# Substitutions in a minibinder against a DUF86 protein

The target is a DUF86 domain-containing protein from Alphaproteobacteria.

Target sequence: MPSSNPKQRYKDIIKSISDIYDDLSDMKFEDLLKDGKTFRSVVYSLQTISEAAVKLGYHAEEHASNVDWRSIRGFGNISRHDYGEVSPVIIWETVHNDLPILVTECQNIIEKLENSPNPDGSNPIKGKL

Starting binder sequence: PAISRAQAASILFKKMEEVLEEAKENPDLTEEEIEERFKERYKDKIGAEYDKTVALYKKFLLRRVRKIRRRQ

Modelled complex:
Amino acid sequence: MPSSNPKQRYKDIIKSISDIYDDLSDMKFEDLLKDGKTFRSVVYSLQTISEAAVKLGYHAEEHASNVDWRSIRGFGNISRHDYGEVSPVIIWETVHNDLPILVTECQNIIEKLENSPNPDGSNPIKGKL
Amino acid sequence: PAISRAQAASILFKKMEEVLEEAKENPDLTEEEIEERFKERYKDKIGAEYDKTVALYKKFLLRRVRKIRRRQ
Repeated sequence: MPSSNPKQRYKDIIKSISDIYDDLSDMKFEDLLKDGKTFRSVVYSLQTISEAAVKLGYHAEEHASNVDWRSIRGFGNISRHDYGEVSPVIIWETVHNDLPILVTECQNIIEKLENSPNPDGSNPIKGKL
Repeated sequence: PAISRAQAASILFKKMEEVLEEAKENPDLTEEEIEERFKERYKDKIGAEYDKTVALYKKFLLRRVRKIRRRQ
């Protein structure tokens, strides 16, 4: 079921990135080429990140404009449609170059949301009675 | 001389990878000693404005160390 809780979607992204780091552990690129189970697990986690980005919609661009959210969402379509073409080189570079920035921006967004005195445009509690 | 959040992320990830390799090479290091080695590598580059980011990468580091050690 879709969620209207953006903070939880950013937490889901961080969790998935943590899972990727756990799965890769101390592997070198050459190890990943030989480990189809780990490769599939990392791809699944990236698909989960992509789905969270889809559920966030424009909230993601509004809160972290330096992240290429469109490319993140696009990964989900490519990996589902053309899994045999998912490149280990691209996965490795994504993990090492892009995920550190993504996870850090997600943490920053969560902090800002937690420190916000009122959510923008969403105060459903005041509508009672 | 403030660095951007993206620059801090890249530095912390790289230092985490270096310390993970040290932990692999030195199985007797305690988690506290691993944390201290991580701090020594970033402390001159990363200011207090990134303390929460540092905590995030420390958590990633220790989870990966625990994973390596369970394999043993």

All structures and binding effects here are computed rather than measured, and may be mistaken.

## Central contacts of helices 1 and 3

Ala9, in binder helix 1, rests against target Pro100 and Thr104. Does the binder bind better with A9I?

Prediction: No, far worse, so the starting design remains the incumbent, the best so far. The mutant has no reliable placement on the target. The bulky, branched isoleucine probably cannot fit where a methyl group sat.

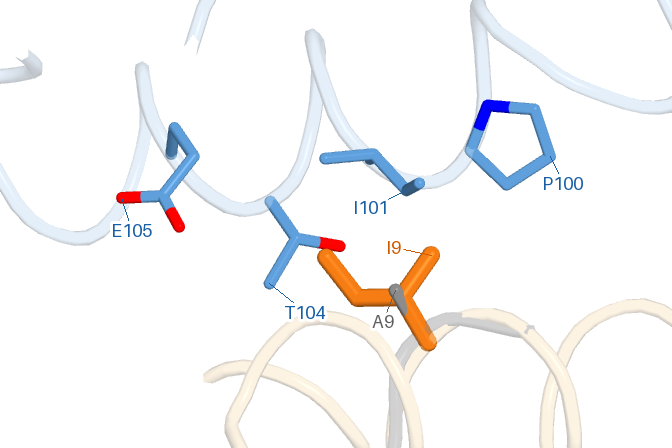
A9I laid onto the earlier pose, with the old side chain gray, the new one orange, and target Pro100, Ile101, Thr104 and Glu105 blue. In every panel, a dashed line is a polar contact in that particular model; a bond that most other predictions lack is treated as absent in the text.

Arg63, in binder helix 3, hydrogen-bonds to target Ser18 and forms a salt bridge with Asp22. Is the R63H mutant a stronger binder than the incumbent, or a weaker one?

Prediction: A much weaker one, with no dependable bound arrangement. Histidine, shorter and mostly uncharged, is unlikely to sustain both interactions.

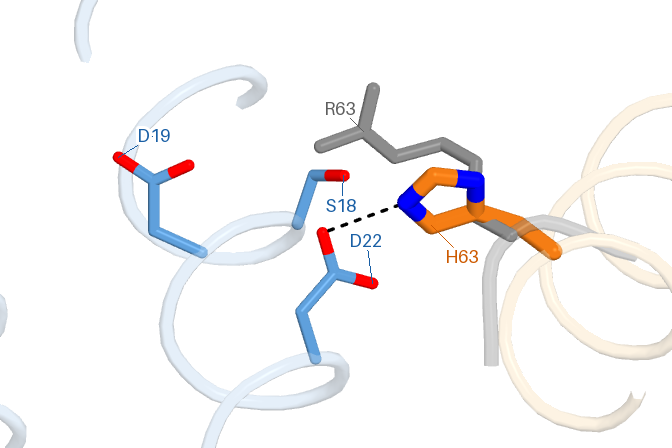
R63H beside target Ser18, Asp19 and Asp22.

Binder Leu56, also in helix 3, lies against target Val103 and Gln107. After L56I, does the binder attach better than before?

Prediction: No, about as before, and the incumbent stays. Isoleucine keeps target Gln107 and trades Val103 for Ile14, while binder Tyr57 picks up Val103. A hydrophobic residue of equal size seems acceptable.

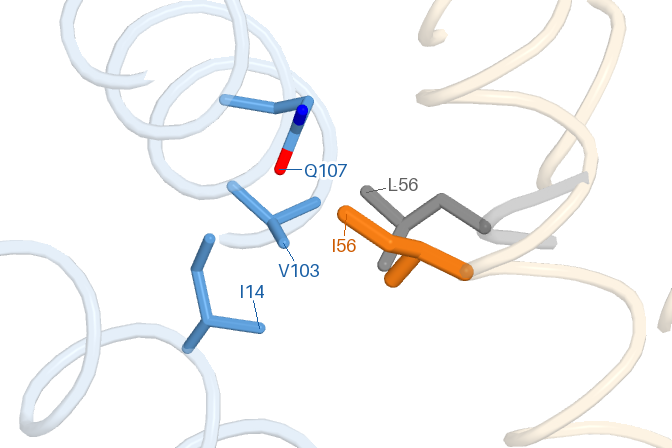
L56I among target Ile14, Val103 and Gln107.

Binder Arg64 leans on target Tyr21 and hydrogen-bonds to the backbone of Tyr21 and Ser25. Is R64S worth pursuing for binding?

Prediction: No, it binds far worse. Serine only grazes this patch, and two salt bridges vanish, from binder Glu21 and Lys24 to target Lys28 and Asp26 respectively. Serine appears too short to do arginine's work.

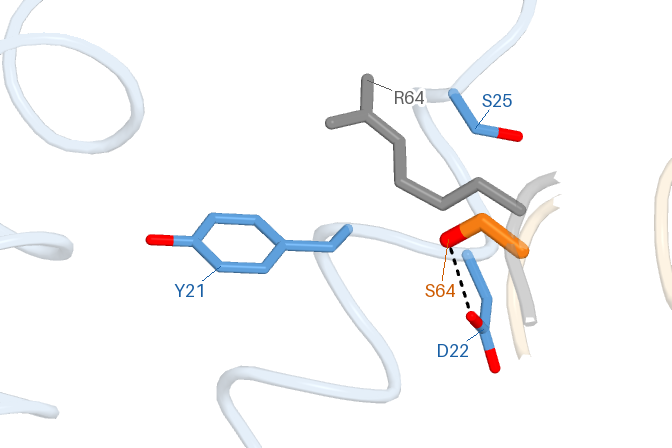
R64S near target Tyr21, Asp22 and Ser25.

Binder Ser10, in helix 1, only brushes target Ile101. Would S10K disrupt binding?

Prediction: No, it enhances binding, and this mutant becomes the incumbent. Lys10 also makes little contact with Ile101, but binder Met16 and Leu20 now meet target Tyr21 and Asp26 respectively. The lysine's own contacts do not explain the gain, which may be indirect.

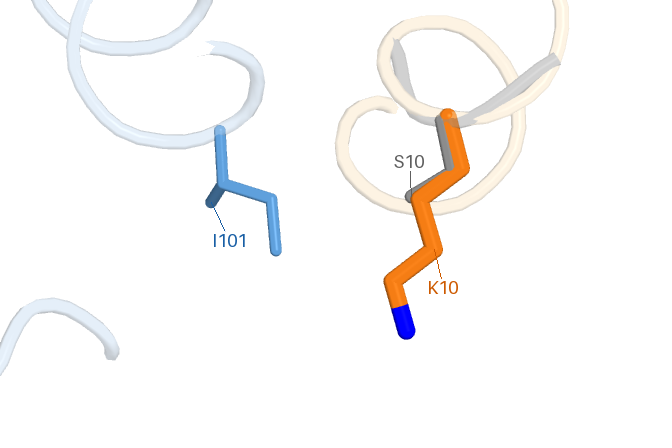
S10K next to target Ile101.

## The binding face of helix 3

In the new incumbent, binder Leu56 still touches target Val103 and Gln107. Does L56E make it bind better?

Prediction: No, far worse. Glutamate scarcely engages target Ile14, Val103 or Gln107, and binder Tyr57 loses its hydrogen bond to target Thr104. A charge is probably costly on this partly hydrophobic surface.

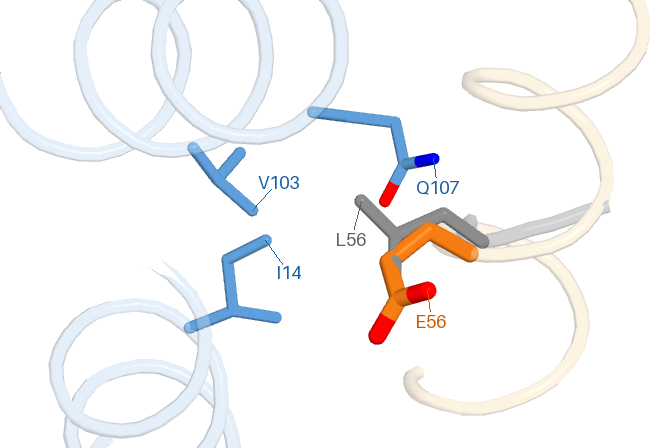
L56E with target Ile14, Val103 and Gln107.

L56F puts an aromatic ring in place of that same leucine beside target Val103 and Gln107. Is this mutant a stronger binder than the incumbent, or a weaker one?

Prediction: A much weaker one. Phenylalanine contacts target Tyr21 and Val103, while binder Phe60 loses Val103 and binder Tyr57 again loses its hydrogen bond. The ring seems to crowd its neighbors, suggesting that size matters as well as hydrophobicity.

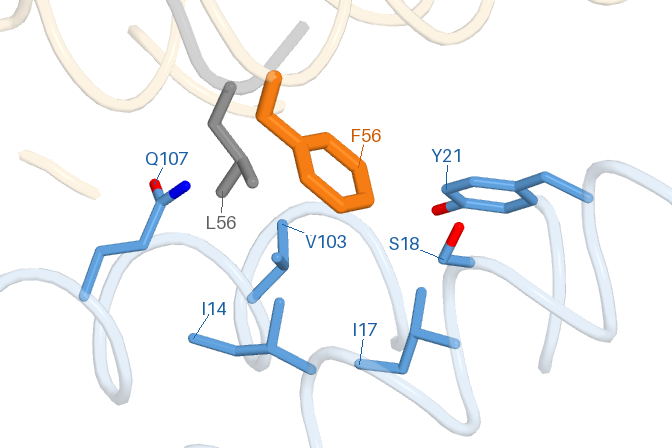
L56F amid target Ile14, Tyr21, Val103 and Gln107.

R64N replaces the binder arginine that contacts target Tyr21 and bonds to the Tyr21 and Ser25 backbone. Can you say whether the binder now attaches better?

Prediction: No, it attaches far less well. Asparagine touches and hydrogen-bonds to target Ser25 but gives up Tyr21, as does binder Met16. A short polar side chain apparently supplies only part of what arginine offers.

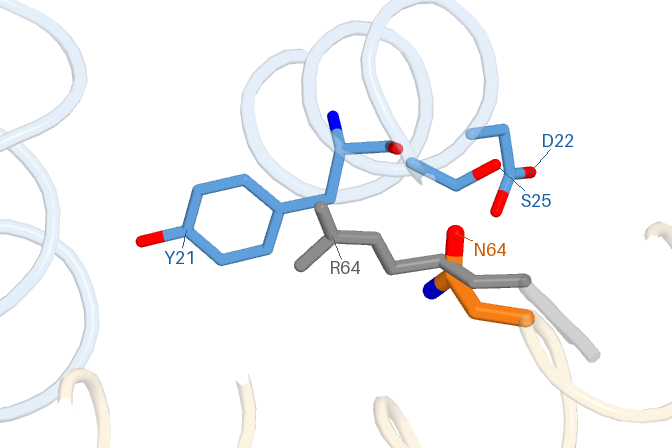
R64N beside target Tyr21, Asp22 and Ser25.

R64L swaps the same arginine, with its hold on target Tyr21 and Ser25, for a hydrophobic residue. Is this substitution worth pursuing?

Prediction: No, it binds worse. Leucine stays against Tyr21 but cannot make the backbone hydrogen bonds. That retained packing may explain why the loss is milder than with serine or asparagine.

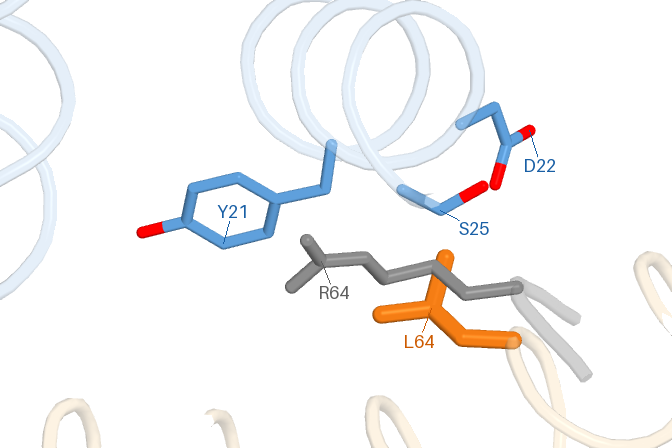
R64L facing target Tyr21, Asp22 and Ser25.

## The binding face of helix 1

Binder Lys10 has only glancing contact with target Ile101. Would K10Y disrupt binding?

Prediction: Yes, severely. Tyrosine just skims target His96, while binder Ala9 and Met16 lose target Ile101 and Tyr21 respectively. A rigid ring may seat the helix less well than flexible, charged lysine, though these small contact changes hardly explain so large a drop.

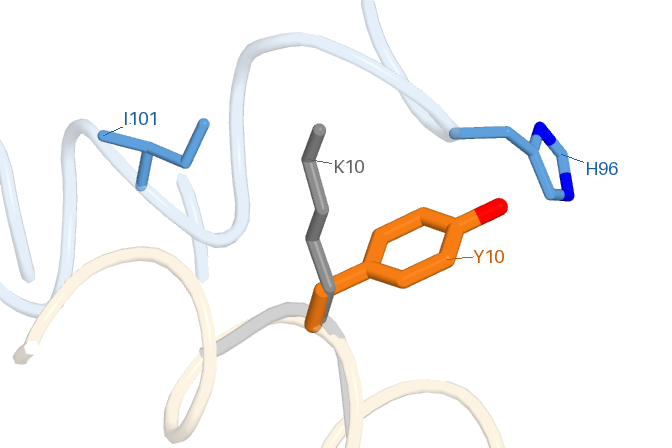
K10Y near target His96 and Ile101.

Binder Phe13 nestles among target Tyr21, His96 and Pro100. Does the binder bind better with F13K?

Prediction: No, far worse, and no convincing complex emerges. These three rings likely favor a broad nonpolar partner over a slender charged chain.

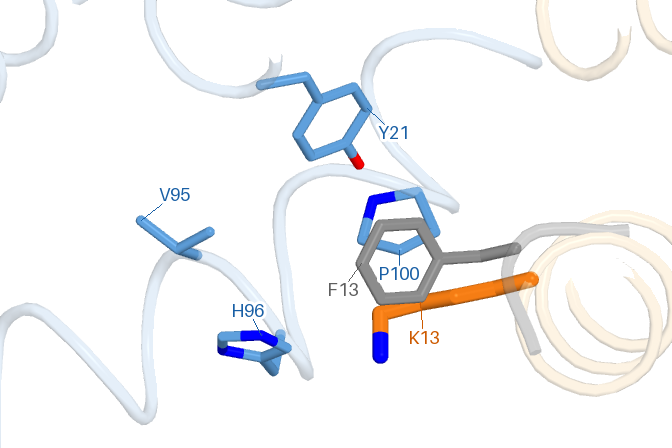
F13K among target Tyr21, Val95, His96 and Pro100.

Binder Glu17 lies just within reach of target His96. Which describes E17Y: stronger binding than the incumbent, or weaker?

Prediction: Much weaker, with the binder's position left uncertain. The slight original contact does not account for this; added bulk or lost negative charge could be responsible.

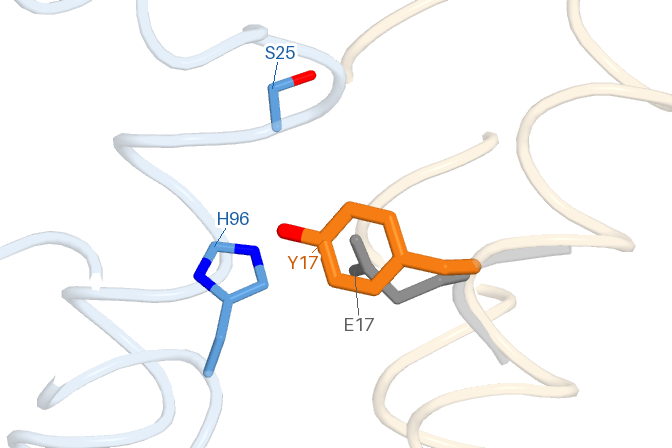
E17Y with target Ser25 and His96.

In the incumbent, binder Ala9 sits against target Pro100, Ile101 and Thr104. After A9G, does the binder attach better than before?

Prediction: Yes, it attaches better, and this mutant, which retains Lys10, becomes the incumbent. Glycine itself makes little contact, but binder Arg5 and Tyr50 now meet target Thr104, and binder Lys10 settles against target Ile101. Removing the methyl group may let the surrounding surfaces fit more closely. Binder Tyr57 loses its hydrogen bond to Thr104 here too, so that bond appears dispensable.

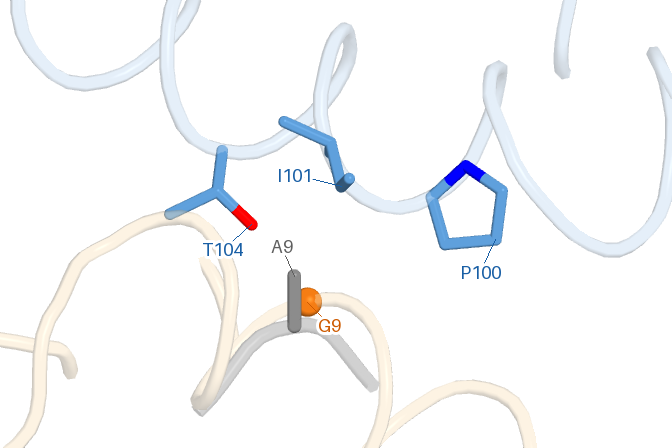
A9G opposite target Pro100, Ile101 and Thr104.

Binder Gly9 only lightly meets target Pro100 and Thr104. Is G9T worth pursuing for binding?

Prediction: No, it binds far worse. Threonine contacts target Pro100, Ile101 and Thor104 and hydrogen-bonds to the last, yet binder Ala6, Met16 and Tyr50 each lose a contact. Its branched side chain probably props the surfaces apart, costing more than the new bond returns.

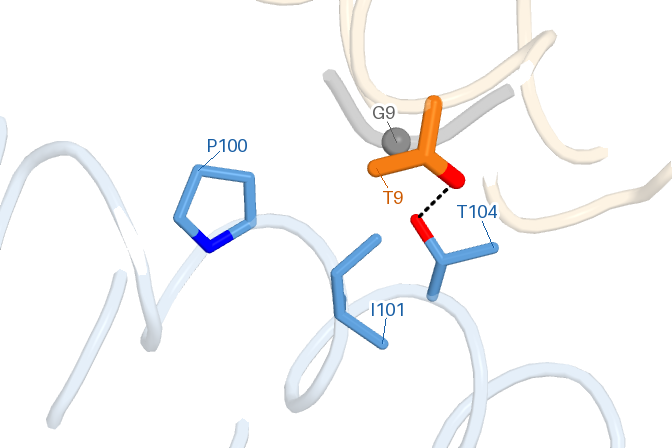
G9T beside target Pro100, Ile101 and Thr104.

## Around target Tyr21 and Pro100

With Gly9 in place, binder Arg64 still rests on target Tyr21 and bonds to the Tyr21 and Ser25 backbone. Would R64N disrupt binding in this incumbent?

Prediction: Yes, binding is greatly disrupted. Asparagine again engages only target Ser25. A new hydrogen bond from binder Glu17 to target His96, seen with every Arg64 substitution, evidently does not compensate for the shorter reach.

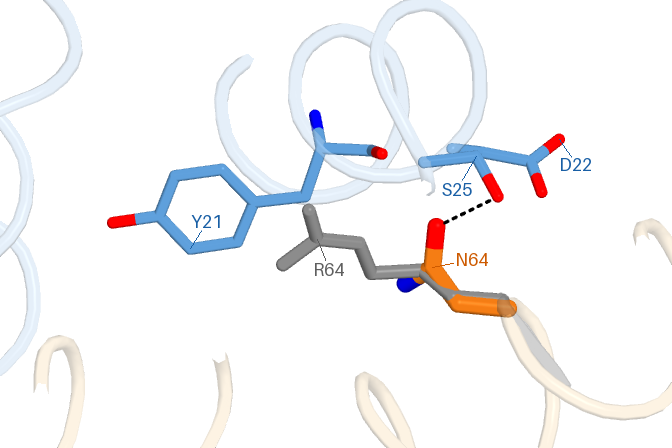
R64N with target Tyr21, Asp22 and Ser25.

G9I replaces the binder glycine that skims target Pro100 and Thr104. Does the binder bind better with this substitution?

Prediction: No, far worse. As with A9I, no trustworthy binding position is found, which again suggests too little room.

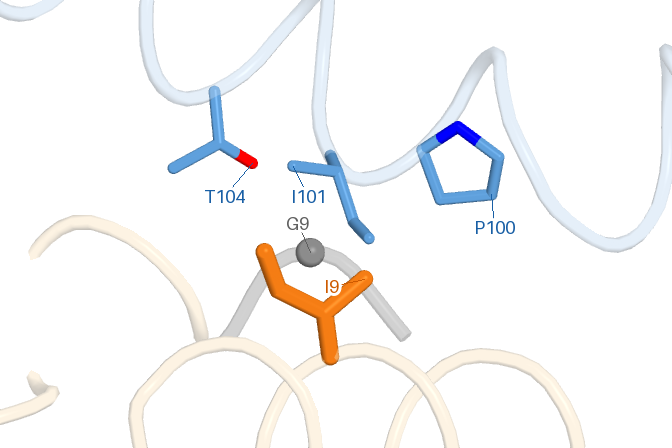
G9I near target Pro100, Ile101 and Thr104.

## The whole interface

The best design overall is S10K/A9G. It is predicted to bind far better than the start, and its interface is modelled with confidence.

Final binder sequence: PAISRAQAGKILFKKMEEVLEEAKENPDLTEEEIEERFKERYKDKIGAEYDKTVALYKKFLLRRVRKIRRRQ

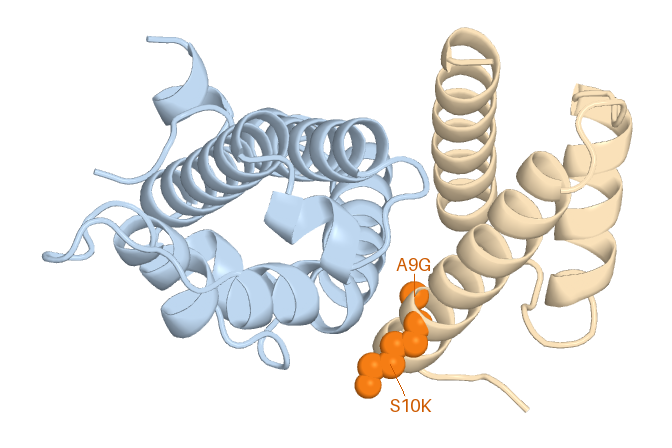
The final complex, with the target pale blue, the binder pale orange and the S10K/A9G positions as orange spheres.

On binder helix 1, the predictions favor minimal bulk at position 9, opposite target Pro100 and Thor104, with glycine ahead of alanine. They prefer lysine to serine or tyrosine at 10, and keep aromatic Phe13 against target Tyr21, His96 and Pro100.

On helix 3, they favor a medium aliphatic residue at 56, leucine or isoleucine, and long, positive arginines at 63 and 64. Arg63 serves target Ser18 and Asp22, and Arg64 serves target Tyr21 and Ser25. Binder Phe60 and the salt bridges from binder Arg5 and Arg71 also belong to the modelled interface, but these residues are untested.

The predictions argue against branched residues at binder position 9, charge at 13 or 56, aromatic rings at 10, 17 or 56, and shorter side chains at 63 or 64.